Target: VOC domain-containing protein from Gammaproteobacteria

Target sequence: MSGNSARNTAINGIHHLAFGTKSSKYTYEFYAEKLGMPLVRTENHRQKGGYFRHYFFDMGRDQYLGFFEIHDVGENEEYRTDLSTGLGMPIWVNHIAFDVGSKENFDLLNARCEEKGIAPRRVADHGWCQSLYMVDPNMIMVEFVYTCDPKAFRDQTPEQAYDLLFNTPKEDIPEESRKKSTKVGG

Starting minibinder sequence: MSKEEKERIFLKQYIKDLRKGKVGYDRLPGVDKKLRERIIELFFDSMDNGLSNEELKEKVIKAIEEYLKQ

Computed backbone of the complex, before any changes:
Amino acid sequence: MSGNSARNTAINGIHHLAFGTKSSKYTYEFYAEKLGMPLVRTENHRQKGGYFRHYFFDMGRDQYLGFFEIHDVGENEEYRTDLSTGLGMPIWVNHIAFDVGSKENFDLLNARCEEKGIAPRRVADHGWCQSLYMVDPNMIMVEFVYTCDPKAFRDQTPEQAYDLLFNTPKEDIPEESRKKSTKVGG
Amino acid sequence: MSKEEKERIFLKQYIKDLRKGKVGYDRLPGVDKKLRERIIELFFDSMDNGLSNEELKEKVIKAIEEYLKQ
């Protein structure tokens, strides 16, 4: 498909992500204190008789993980921050996957999680990457991943990727047999 | 009222509200560490075993009920 060709280089990665939280105390504790993503900016704003706090953790490379703490800014009373299960999906669907760049950094991060008491955690080997899974205080699944085999991840042409997405009927999809995750730490 | 008594009152109402679909799991980060860890283990078991959201919810409720018996 002609629209699935060269990457638009005007897009220069991620400036920030933004999610909702019901507890900035536990969110700060998890990301800044336990994971070592420092809080680098907080903006407090009034809006429509309510207010919100929008704040940012530094995930490196001038990319930021943002959260909104919202108060009377148009939300329904029963709003959810459990991004997958709150929307009727399994927990693994909506998640954030941070790049750790290497096995060495993966191991250092996992050791820090053990020291700081982030539990439980799971490790999975996806062939082209190794992943460390945990759950944040908003019940969002969080992943830390490094690529073992970048060639395996990029082994499709744009046309092949498009065709697999749009032209693989259900009956041609193999039964799943991938390896389960492994509990790590205590 | 002690922190533990406040938690038990919260959890008893939370189970009722969870069954009715009025609340989500995002209300749990302040509960006892062992209970929260048990619930997150259930999430990972659900991921590995393909549990439905209703099967997971029942397991979470059971874990909370067992905690409340202690």

All structures and binding outcomes here are computed predictions, with no measurements behind them.

## Variant 1

What do V23E, D26L and M47D in the starting binder do to binding?

Prediction: Binding becomes much weaker, and the starting design stays.

No reliable bound structure emerges, so any explanation is inference. In the binder's loop, V23 only grazes target R80, but D26 forms a salt bridge with target K22 and hydrogen-bonds to T81, which leucine's side chain cannot do. In helix 2, M47D puts a charge where methionine lay against the target's hydrophobic W92 and M141.

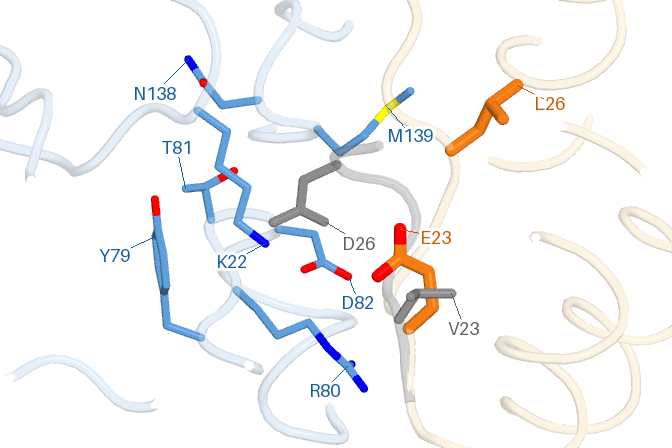
D26L and V23E, overlaid on the earlier pose near target K22, R80 and T81, with old side chains gray, new ones orange and target residues blue. In every panel, a dashed line is a polar contact in that particular model; some don't hold up in repeat predictions, and the text doesn't count them.

## Variant 2

Do P29V, R36Y and R38K favour or disfavour complex formation?

Prediction: They favour it, making this the best design so far.

In helix 2, R36Y trades a hydrogen bond to the backbone of target D136 for packing on M139, which binder I40 now also touches. Covering this hydrophobic side chain may help, though no mutation is tested alone. Loop residue V29 keeps proline's contacts with target Y26 and P137, while position 38 stays off the interface.

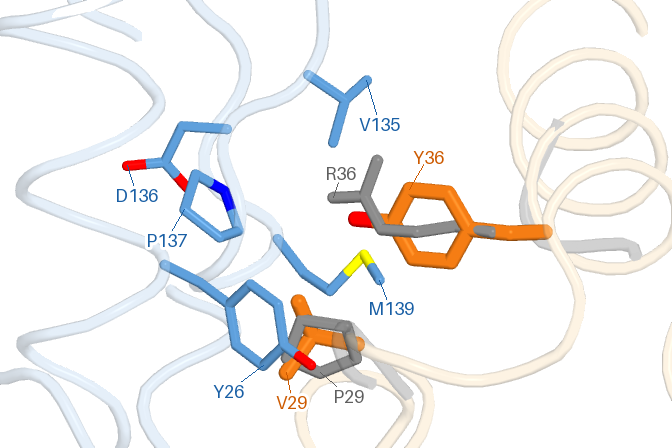
P29V and R36Y near target Y26, P137 and M139.

## Variant 3

If L28S, V29R and E37P are introduced, what happens to binding?

Prediction: Binding decreases sharply, and variant 2 stays.

Binder E37 rests against target A119 and P120, whereas proline hardly reaches P120 and may distort helix 2. In the loop, S28 loses leucine's slight contact with target M139, and R29 brings a charge to the largely nonpolar surface of target Y26 and P137.

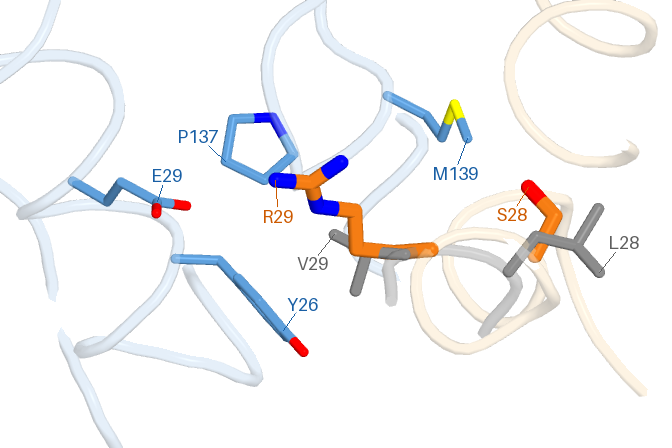
V29R and L28S near target Y26, P137 and M139.

## Variant 4

Do D26E and F44L strengthen or weaken the complex?

Prediction: They strengthen it, and both are carried forward.

The longer E26 keeps the salt bridge to target K22 and reaches N138, though it loses the hydrogen bonds to T81. In helix 2, L44 gives up phenylalanine's contacts with target M134 and M141, gains P120 and R121, and retains R122, Y133 and V135. Leucine may fit this patch better, but either mutation could be responsible.

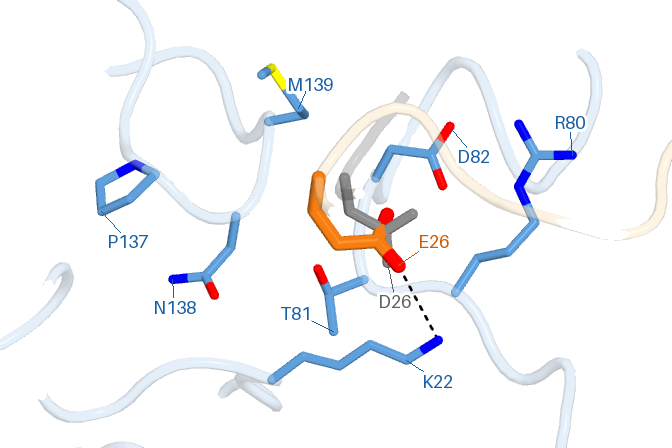
D26E near target K22, T81 and N138.

## Variant 5

Suppose G30D and E41M were introduced. What would happen to binding?

Prediction: Probably little change, so variant 4 stays.

Loop residue D30 adds a hydrogen bond to target Y26. On helix 2, M41 still lies against target P120 and K183 but loses the salt bridges to R122 and K183. The effects may cancel, or both may be small.

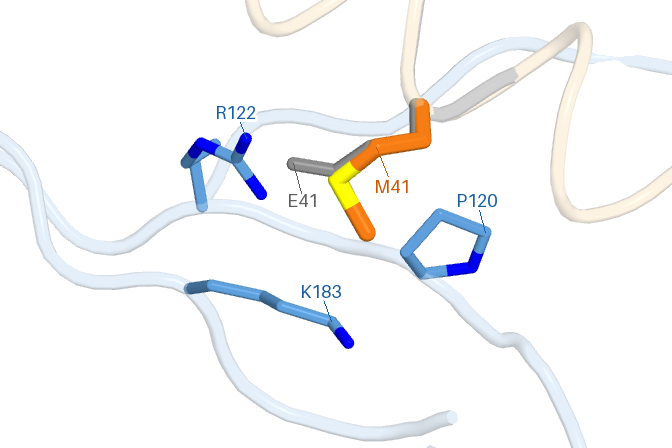
E41M near target P120, R122 and K183.

## Variant 6

What consequence do E26L and M47F have for binding?

Prediction: Binding becomes far weaker, and neither is kept.

The bound arrangement cannot be modelled with confidence. Leucine removes the loop's charge partner for target K22, and a rigid phenylalanine may fit poorly where flexible M47 meets target W92, Y133 and M141.

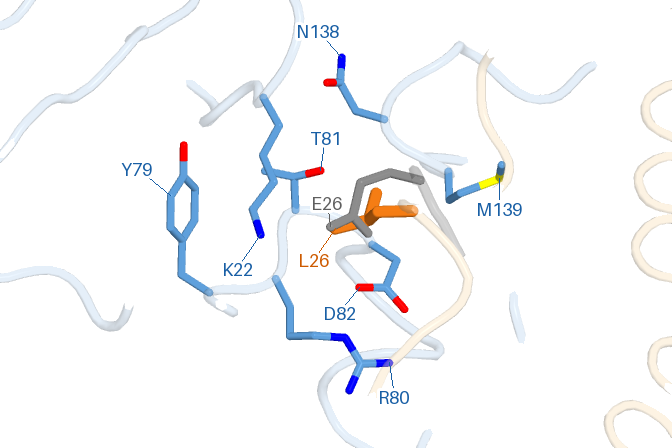
E26L near target K22, R80 and T81.

## Variant 7

Is complex formation favoured or disfavoured by L44V and D45Y?

Prediction: Strongly disfavoured, so variant 4 stays.

Of the target residues that L44 touches, the shorter valine reaches only R122. Y45 loses aspartate's salt bridge to that arginine and finds no lasting replacement. Binder E37 and E41 also slip off target P120, suggesting that helix 2 sits less snugly.

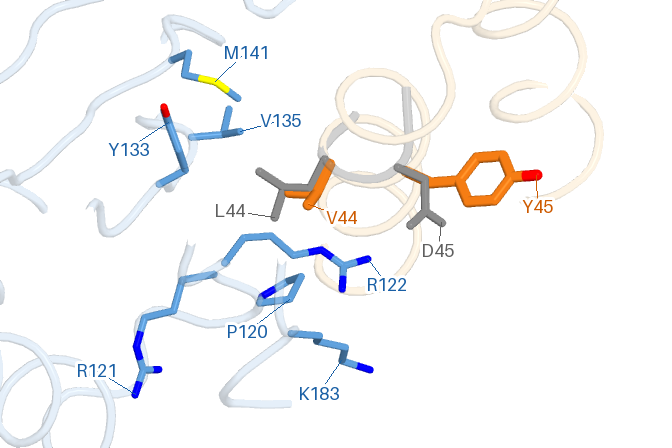
L44V and D45Y near target P120, R122, Y133 and V135.

## Variant 8

With E26R, V29F and E37M, what happens to binding?

Prediction: Binding drops steeply, and none is kept.

R26 places a positive charge beside target K22, replacing a salt bridge with likely repulsion, and loses side-chain contact with R80 and T81. F29 and M37 keep their predecessors' partners, with M37 adding target G186, so the charge reversal is the most apparent suspect.

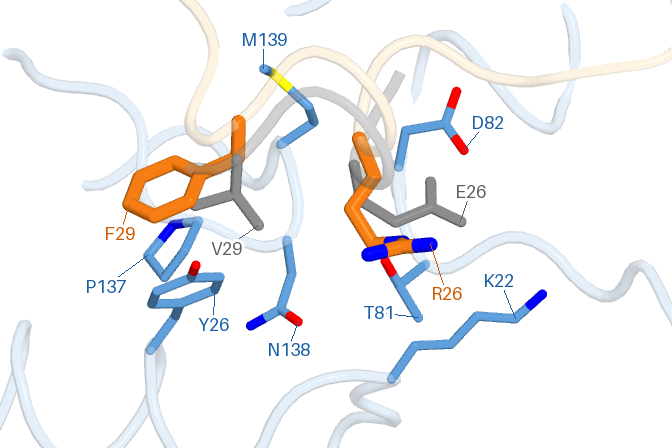
E26R and V29F near target K22, Y26 and P137.

## Variant 9

Do E26N and I40A strengthen or weaken the complex?

Prediction: They weaken it greatly, and variant 4 stays.

Neutral N26 hydrogen-bonds to the backbone of target T81 but loses K22. In helix 2, A40 retains target P120 but no longer reaches V135 or M139, probably leaving that hydrophobic patch poorly covered.

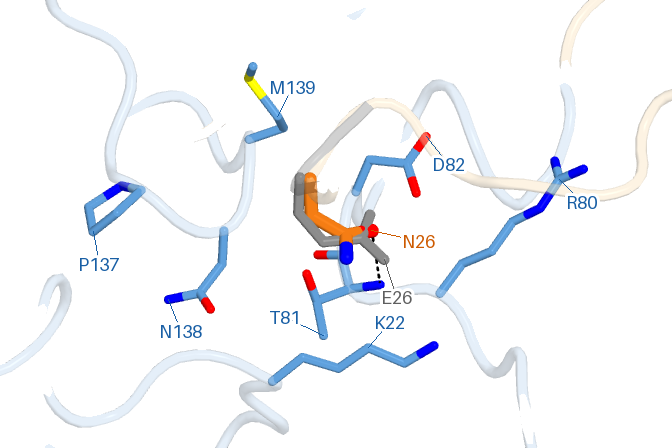
E26N near target K22, T81 and N138.

## Variant 10

Suppose F43M and L51E were introduced. How would binding respond?

Prediction: It would likely improve, making this the best design so far.

In helix 2, M43 keeps phenylalanine's contact with target M139 but loses V135. Position 51, in the following loop, has no lasting target contact with either side chain. Binder E26 gains a hydrogen bond to the backbone of target T81, while E41 loses its salt bridge to R122. These contacts do not clearly explain the gain.

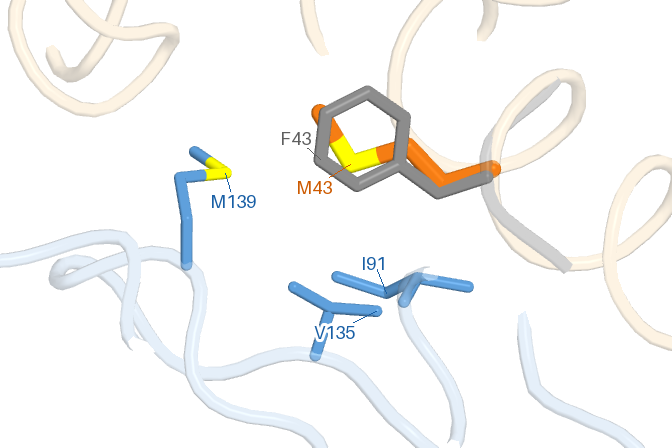
F43M near target I91, V135 and M139.

## Variant 11

What consequence do E26L, R27I and N49T have for binding?

Prediction: Binding becomes much weaker, and variant 10 stays.

L26 keeps glutamate's neighbours and adds target M139, but forfeits the K22 salt bridge and T81 hydrogen bond. I27 loses arginine's salt bridge to target E78, and T49, in helix 2, loses a faint contact with R178. Extra packing seems a poor substitute for the loop's charge pairs.

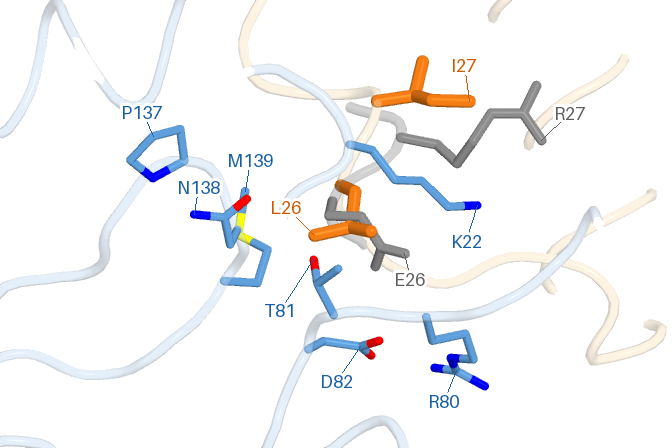
E26L and R27I near target K22, T81 and M139.

## Variant 12

Do L44Y and N53T favour or disfavour complex formation?

Prediction: They disfavour it heavily, and neither is kept.

Y44 hydrogen-bonds to the backbone of target P120 and reaches M141, but leaves Y133. Its bulk may shift the binder, since the E26 and D45 salt bridges to target K22 and K183, respectively, disappear. In helix 3, T53 swaps asparagine's hydrogen bond to the backbone of target M89 for packing on G88 and M89.

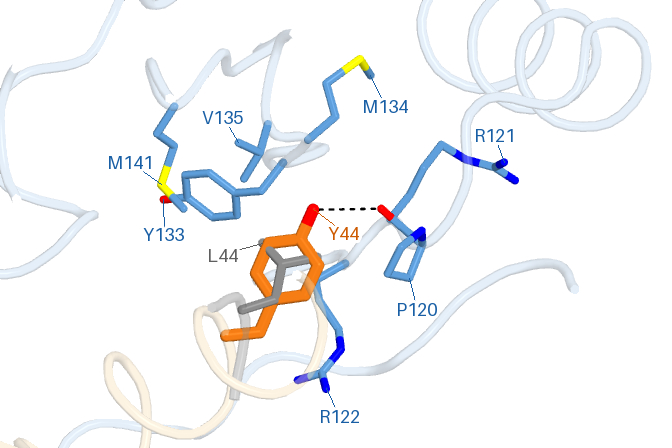
L44Y near target P120, Y133 and M141.

## Variant 13

If D45N and D48E are introduced, what happens to binding?

Prediction: Binding stays about level, and variant 10 remains.

On helix 2, N45 replaces salt bridges to target R122 and K183 with a hydrogen bond to R122. E48 preserves the R122 salt bridge and S181 hydrogen bond, and its backbone bonds to target R178. The charge at 45 thus seems dispensable in this pairing.

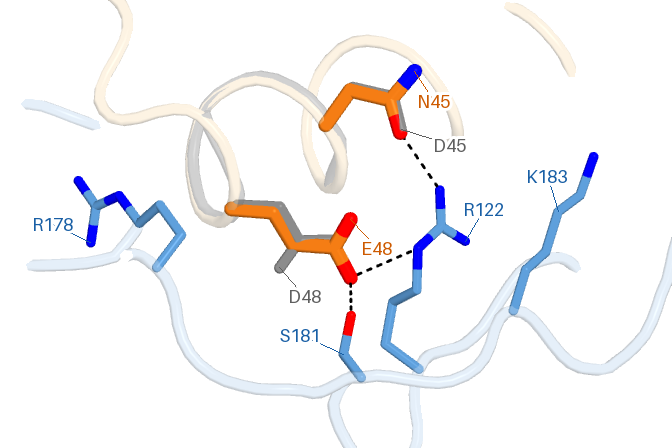
D48E and D45N near target R122, S181 and K183.

## Variant 14

Do E26S and V29I strengthen or weaken the complex?

Prediction: They weaken it, and neither is kept.

Short, neutral S26 hydrogen-bonds to target T81 but loses K22 and R80. I29 meets target Y26 and P137 just as valine does, which suggests the missing salt bridge is the larger cost.

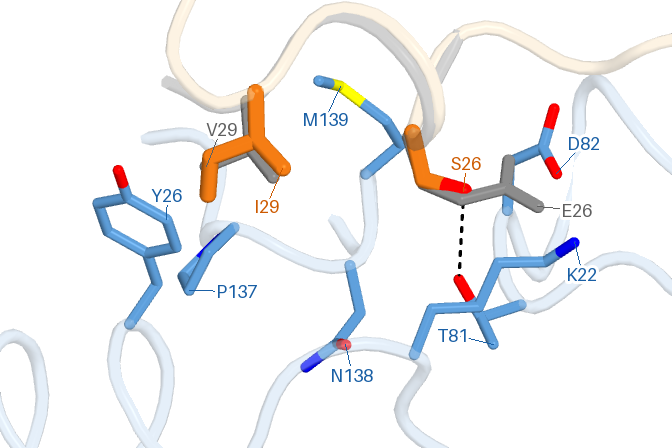
E26S and V29I near target K22, Y26, T81 and P137.

## Variant 15

Suppose E26Q, G30K and Y36W were introduced. What would happen to binding?

Prediction: It would probably weaken, so variant 10 stays.

Q26 matches glutamate's length but lacks its charge, and lies against target N138 and M139, losing K22 and T81. K30 adds packing on target Y26, and W36 adds P137 while keeping M139, apparently without making up the loss.

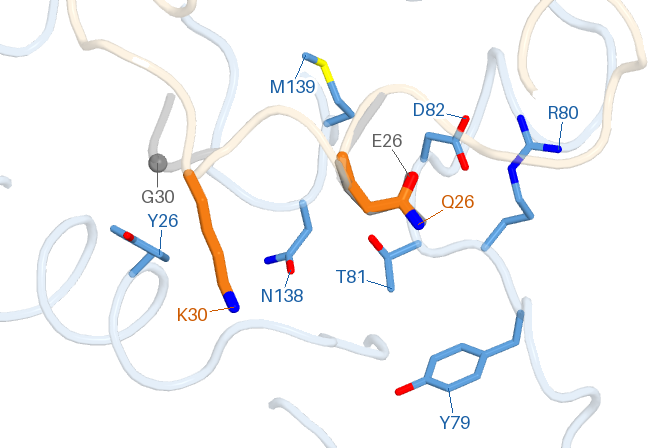
E26Q and G30K near target Y26, T81, N138 and M139.

## Variant 16

What consequence do G24N and E41I have for binding?

Prediction: Binding becomes weaker, and neither is kept.

Loop residue N24 gains a hydrogen bond to target D82, but binder E26 loses T81, perhaps because replacing glycine reshapes the loop. I41 trades the salt bridge to target K183 for contact with P120 and G186. That bridge is also lost in variant 5 with little net effect, so it may not be the cause.

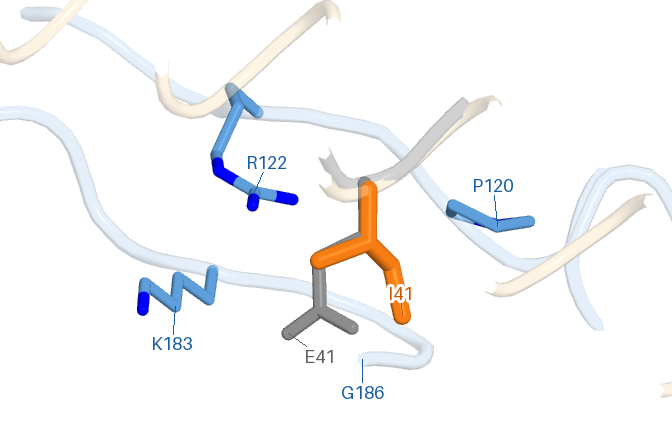
E41I near target P120, K183 and G186.

## What the target wants

Variant 10 is the best design overall, predicted to bind far better than the start through a confidently modelled interface. It carries D26E, P29V, R36Y, R38K, F43M, F44L and L51E.

Final sequence: MSKEEKERIFLKQYIKDLRKGKVGYERLVGVDKKLYEKIIELMLDSMDNGESNEELKEKVIKAIEEYLKQ

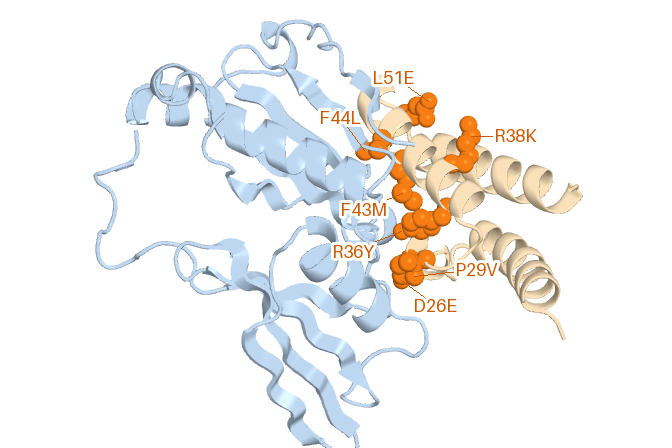
The final complex, with the target pale blue, the binder pale orange and side chains that differ from the start as orange spheres.

Because mutations always come in groups, preferences at single positions are inferred. In the binder's loop, the predictions favour an acid at 26 facing target K22, with R27 paired to target E78 and a compact nonpolar residue at 29 against target Y26 and P137. Every variant lacking that acid fares worse.

Along helix 2, they favour hydrophobic cover: Y36, I40 and M43 on target M139, L44 against P120, Y133 and V135, and M47 against W92 and M141. Acids at 41, 45 and 48 complement target R122 and K183, although the charges at 41 and 45 each appear negotiable. Binder N53 adds a hydrogen bond to the backbone of target M89.

The predictions argue against neutral or positive residues at 26, proline at 37, alanine at 40, valine or tyrosine at 44, and aspartate or phenylalanine at 47.